# Fitting a minibinder to a fibronectin type-III domain protein

A leucine on an exposed strand of the target lies at the heart of this site, with a second strand and a loop close by. The target is a fibronectin type-III domain-containing protein from Daejeonella, and the binder has 81 residues. Every structure and binding effect here comes from computation, not from measurement.

Target sequence: MKLKNFIIILFFIIGVGCQKGEKASPQPEKAILTFPIDNTICLEGNIISNTESSINFTWNSSNNTDAYEFSLKNLITGVSLIKLVNTTNIEVSLLRNTPYSWFVSSISTKNAFIAKSDTWKFYNSGPGSISYSPFPAEIIAPKKEESVQPISGNINLEWKGSDVDGDIINYDIYFGSSLIPPIFISKTTYTTLKDVPVKENITYYWKVITRDSKGNLSDSGLYQFVVK

Starting binder: MIYEQTFDLEEDPERARFVEDEDGNPMILIHAEYTNEDGEDKVAALLRNKETGKVKALNDDIEVLSAELEGNKVTVRWKEK

That leucine is target L84. The binder's second strand pairs with the target backbone at I82 and L84, while its third and fourth strands cover the target loop from S108 to A112. Each mutant is made from the baseline, the best design so far, and compared with it.

## 1. F18L, D21G and A45F

On the binder's second strand, F18 grazes target I82, and D21 grazes target K83 and L84. Binder A45, on the fourth strand, rests against target T109. What happens when they become leucine, glycine and phenylalanine?

Prediction: Affinity falls sharply, and no reliable complex emerges. Phenylalanine may crowd T109, or glycine may loosen the pairing strand, but the changes cannot be judged separately. The baseline stays.

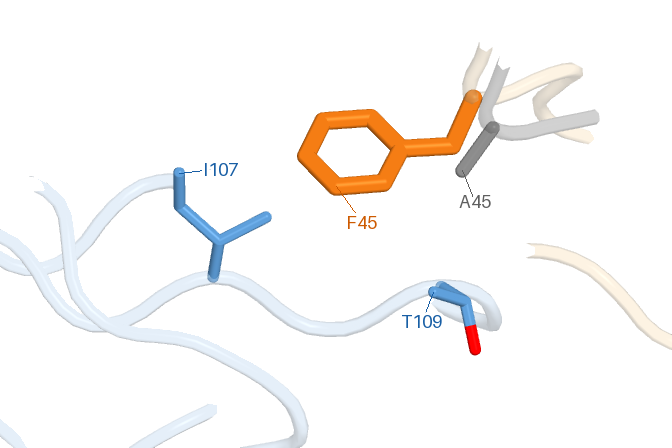
A45F near target I107 and T109, with the old side chain gray, the new one orange and target residues blue. The close-ups each come from a single predicted structure, whose polar contacts are dashed; only those that persist from model to model count as bonds in the text.

## 2. E20D and E22V

Binder E20 makes the backbone hydrogen bonds to target I82 and L84 and leans on target K83. The binder's loop residue E22 touches target V85. How does the design fare with a shorter acid at 20 and valine at 22?

Prediction: This mutant is a far poorer predicted binder, with no dependable placement on the target. Aspartate has less reach and favors strands less than glutamate, which could weaken the pairing, though valine may contribute too.

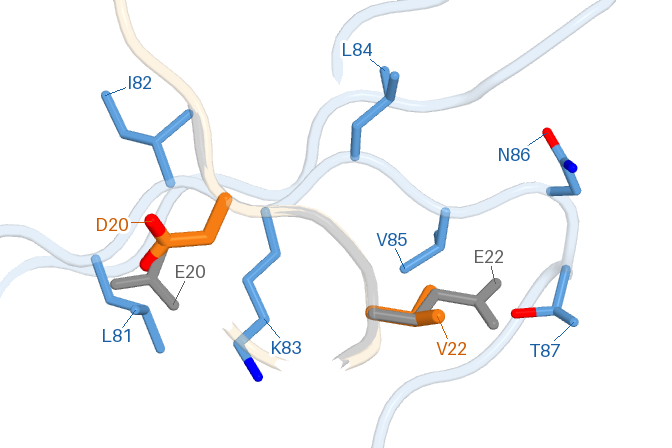
E20D and E22V, laid onto the earlier design's pose, beside the target stretch from L81 to T87.

## 3. G24D and D41E

Binder G24, on the third strand, only brushes target K83, and binder D41, on the fourth, has no lasting target contact. What does adding one acid and lengthening another do?

Prediction: The modelled interface improves, and both changes enter the baseline. Binder D24 forms a salt bridge with target K83, while E41 just reaches target E22 and A24. Binder R15 also gains a hydrogen bond to the backbone of target A112. The new charge pair is a plausible cause, although G24D is not tested alone.

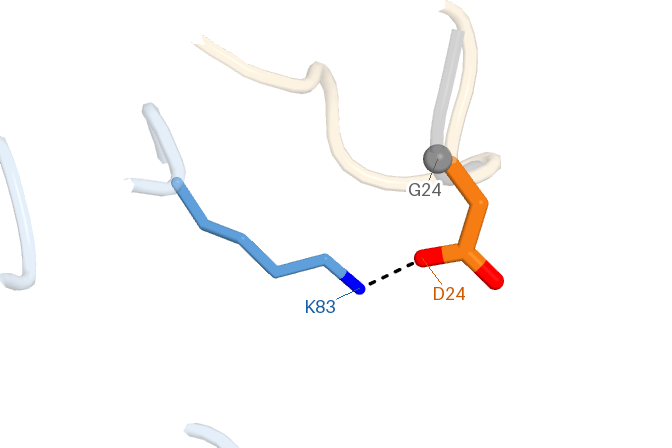
G24D beside target K83.

## 4. V19F, E41Q and A45M

Binder V19, on the pairing strand, sits against target I82. Binder E41 skims target E22 and A24, and A45 now only skims target T109. What follows from enlarging 19 and 45 while neutralizing 41?

Prediction: The mutant ranks far worse and cannot be placed with confidence, so it is dropped. Either larger side chain might hold the two surfaces apart, and the lost charge could also matter.

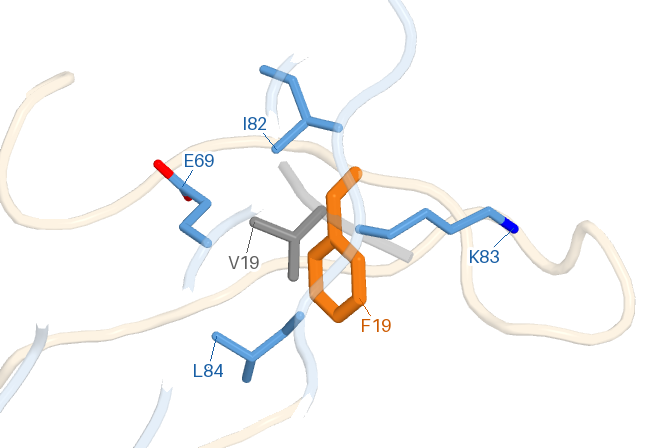
V19F among target E69, I82, K83 and L84.

## 5. V19Y

Here only binder V19, the neighbor of target I82, changes. How does a tyrosine do in its place?

Prediction: Affinity drops steeply, again without a trustworthy pose. This single change suggests that an aromatic ring is too large beside the paired strands, which would also fit the result with phenylalanine. Valine stays.

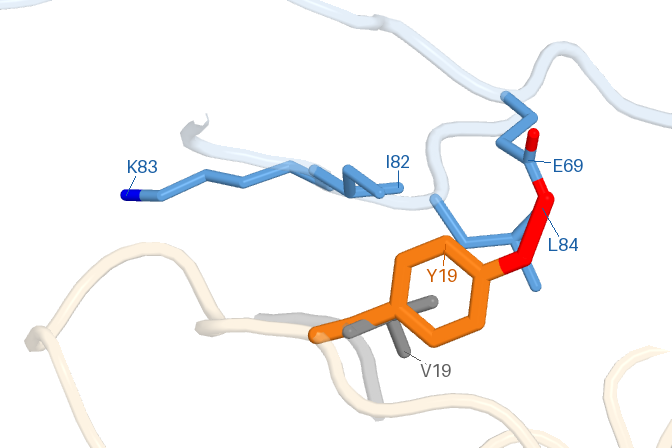
V19Y among target E69, I82, K83 and L84.

## 6. E14R

Binder E14 lies in a loop, in faint contact with target I114. What does reversing its charge do?

Prediction: The mutant is inferior by the score and is set aside. R14 touches I114 just as faintly, but binder R15 loses its hydrogen bond to target A112. Adjacent arginines may unsettle the loop; the contacts at 14 itself offer no explanation.

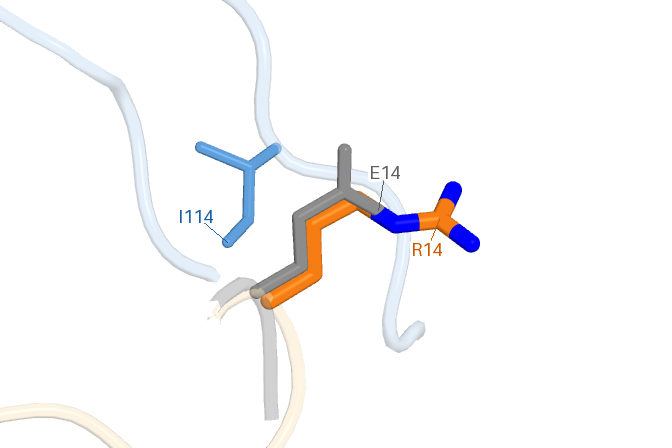
E14R near target I114.

## 7. E33L, E41D and N59Q

Binder E33, on the third strand, lies against target A112, and E41 grazes target E22 and A24. The binder's loop residue N59 hydrogen-bonds to the backbone of target T109. What comes of leucine at 33, a shorter acid at 41 and a longer amide at 59?

Prediction: The modelled interface deteriorates badly, leaving no credible pose, and the baseline holds. The starting design docks with aspartate at 41, so suspicion falls more on E33L or N59Q, without singling out either.

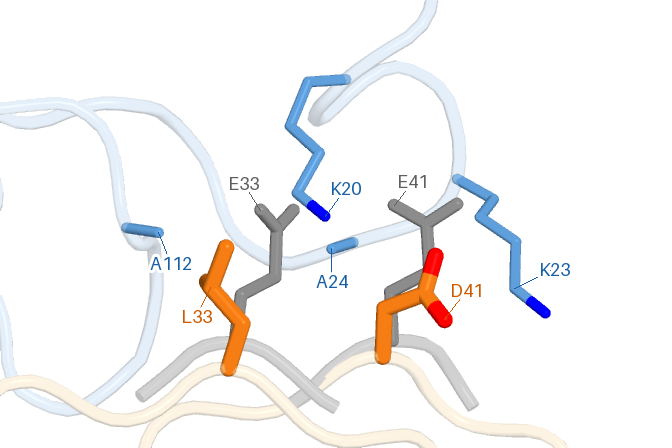
E33L and E41D with target K20, K23, A24 and A112.

## 8. E20P, D24E and D38Q

Binder E20 pairs with the backbone of target I82 and L84, D24 bridges to target K83, and loop residue D38 makes no regular target contact. How do proline, glutamate and glutamine fare in these places?

Prediction: The result is a much poorer predicted binder whose position is uncertain. Proline lacks the backbone NH that this pairing uses, making E20P the likeliest cause, though it is not isolated. None of the changes is kept.

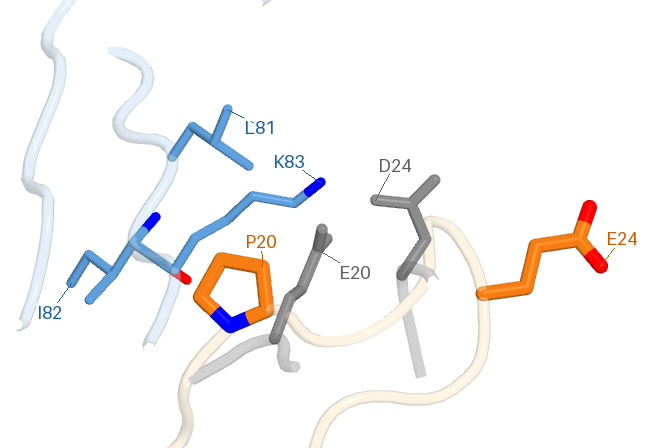
E20P and D24E, laid onto the earlier design's pose, with target L81, I82 and K83.

## 9. E20R and L29H

Besides pairing with the target strand, binder E20 rests on target K83. Binder L29, on the third strand, meets target L84. What happens with arginine at 20 and histidine at 29?

Prediction: The mutant ranks far below the baseline, and no convincing complex forms. Arginine would put a positive charge beside K83, and histidine a polar ring against L84. Either could be costly.

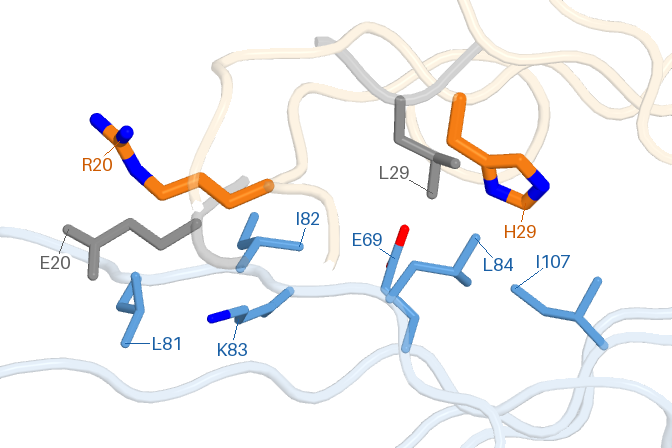
E20R and L29H with target E69, L81 to L84, and I107.

## 10. E20T

Binder E20 meets target I82 and L84 through its backbone and target K83 through its side chain. What does threonine, a common strand residue, do here on its own?

Prediction: Affinity falls a long way, so glutamate stays. T20 keeps the pairing and adds a hydrogen bond to the backbone of target I82, but it no longer lies against K83. Binder R15 also loses its bond to target A112. Backbone pairing appears insufficient: the position may need a side chain that can cover K83.

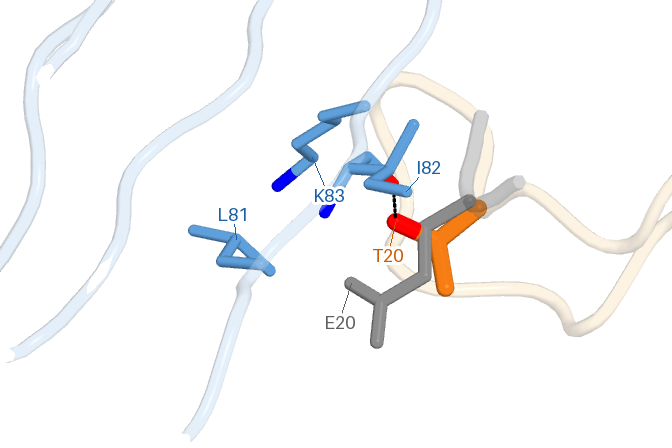
E20T beside target L81, I82 and K83.

## 11. H31L

Binder H31, on the third strand, hydrogen-bonds to the backbone of target S108 and touches target A112. What is the effect of trading it for leucine?

Prediction: Affinity rises sharply, and H31L joins the baseline. L31 nestles against target I107, A112 and I114. Binder R17 now also reaches target I114, and V19 adds target E69 and L84. These nonpolar contacts apparently outweigh the loss of the histidine's hydrogen bond, binder R15's bond to target A112 and binder E22's contact with target V85. A patch of isoleucines and alanine probably suits leucine better than a polar ring.

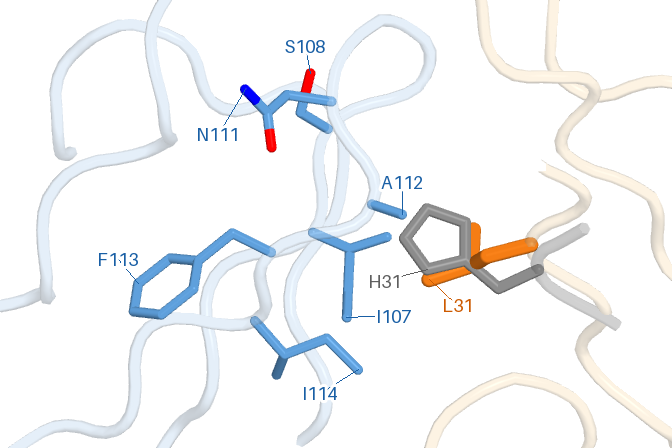
H31L with target I107, S108 and the stretch from N111 to I114.

## 12. R15N

The binder's loop residue R15 now lies against target A112. How does the shorter, neutral asparagine compare?

Prediction: It is far inferior by the score, and arginine stays. N15 makes no lasting contact, and the binder shifts. Binder V43 and N59 gain contacts with target T109, but R17 leaves target I114, and V19 leaves target E69 and L84. Arginine's long side chain may help hold the binder in register.

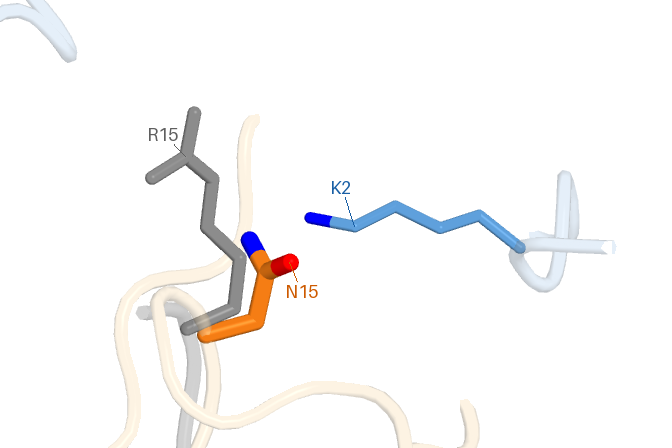
R15N, with the old binder laid onto the new pose and target K2 drawn.

## 13. F18L, E20R and E22S

Binder F18 grazes target I82, E20 pairs with the target strand and covers K83, and binder E22 lightly touches target K83 and L84. What do leucine, arginine and serine bring?

Prediction: The mutant ranks worse and is not kept. Binder L18 and S22 stay peripheral, while R20 keeps the pairing but comes off K83, perhaps through charge repulsion. Binder N59 gains packing on target T109, but A45 loses it; V19 also leaves target L84, and L31 leaves target A112. No one change can be assigned the loss.

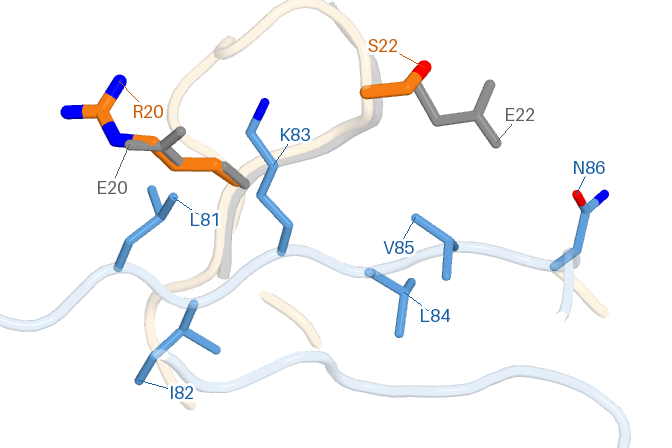
E20R and E22S along the target stretch from L81 to N86.

## 14. V19A

Binder V19 now touches target E69, I82 and L84. What happens when it shrinks to alanine?

Prediction: The modelled interface deteriorates, and valine stays. Of those partners, A19 retains only L84. Binder E20 gains a salt bridge to target K83 and binder E22 regains target V85, evidently without making up the loss. Alanine seems to underfill a space that aromatic rings overfill.

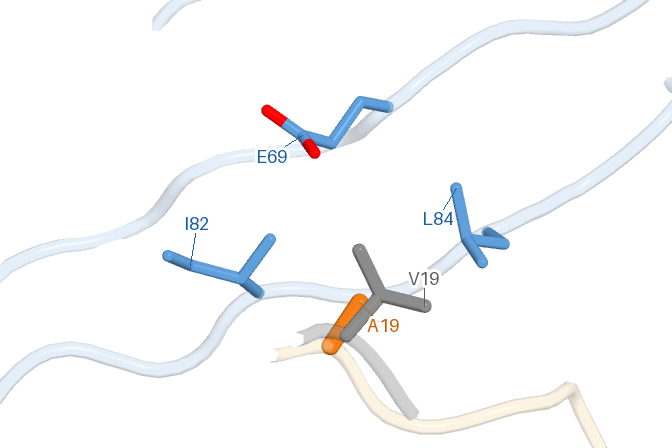
V19A among target E69, I82 and L84.

## 15. F18P, E20F and N59S

Binder F18 brushes target I82, E20 pairs with target I82 and L84 while covering K83, and N59 hydrogen-bonds to the backbone of target T109. How do proline, phenylalanine and serine fare together?

Prediction: This mutant is a better predicted binder, and all three changes are kept. Binder F20 preserves the pairing and spreads over target L81 and K83. P18 still only brushes I82, and S59 gives up the hydrogen bond for a light touch on T109. The ring's cover of the leucine and the lysine's hydrocarbon stem is a likely reason, but no mutant isolates it.

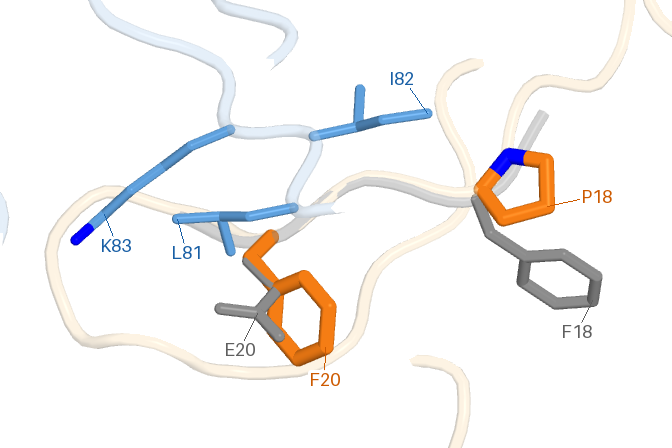
E20F and F18P beside target L81, I82 and K83.

## What this target wants

Mutant 15 is the best design overall, carrying F18P, E20F, G24D, H31L, D41E and N59S. It ranks far above the start, and its interface is predicted with confidence.

Final binder: MIYEQTFDLEEDPERARPVFDEDDNPMILILAEYTNEDGEEKVAALLRNKETGKVKALSDDIEVLSAELEGNKVTVRWKEK

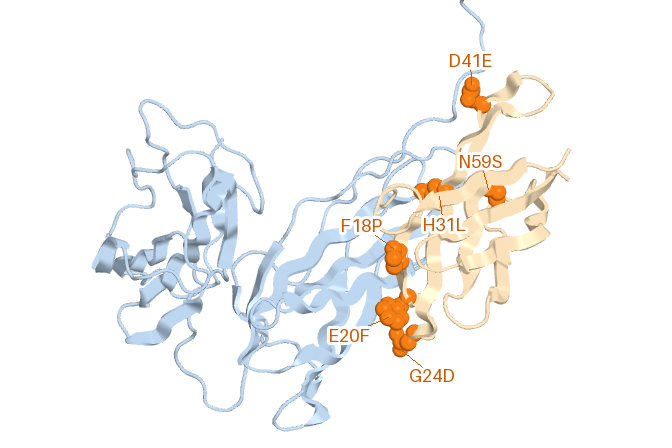
The final complex, with the target pale blue, the binder pale orange and the side chains that differ from the start as orange spheres.

The predictions favor a binder strand that pairs through position 20 with target I82 and L84. That position needs a backbone NH and appears to prefer a side chain that lies over target K83, as glutamate and phenylalanine do. Binder D24 supplies the lysine's charge partner. Position 19 favors valine's modest size against target E69, I82 and L84.

The clearest predicted gain comes from leucine at binder position 31, against target I107, A112 and I114. Binder R15 reaches target A112, and R17 pairs with target E69. Binder L29 and L47 cover target L84, while E33, V43 and A45 meet the target loop, although none of these five is tested alone.

The predictions disfavor aromatics or alanine at binder position 19, threonine at 20, arginine at 14 and asparagine at 15. Proline, aspartate or arginine at 20, histidine at 29 and bulky residues at 45 are also suspect, but that evidence comes only from combined changes.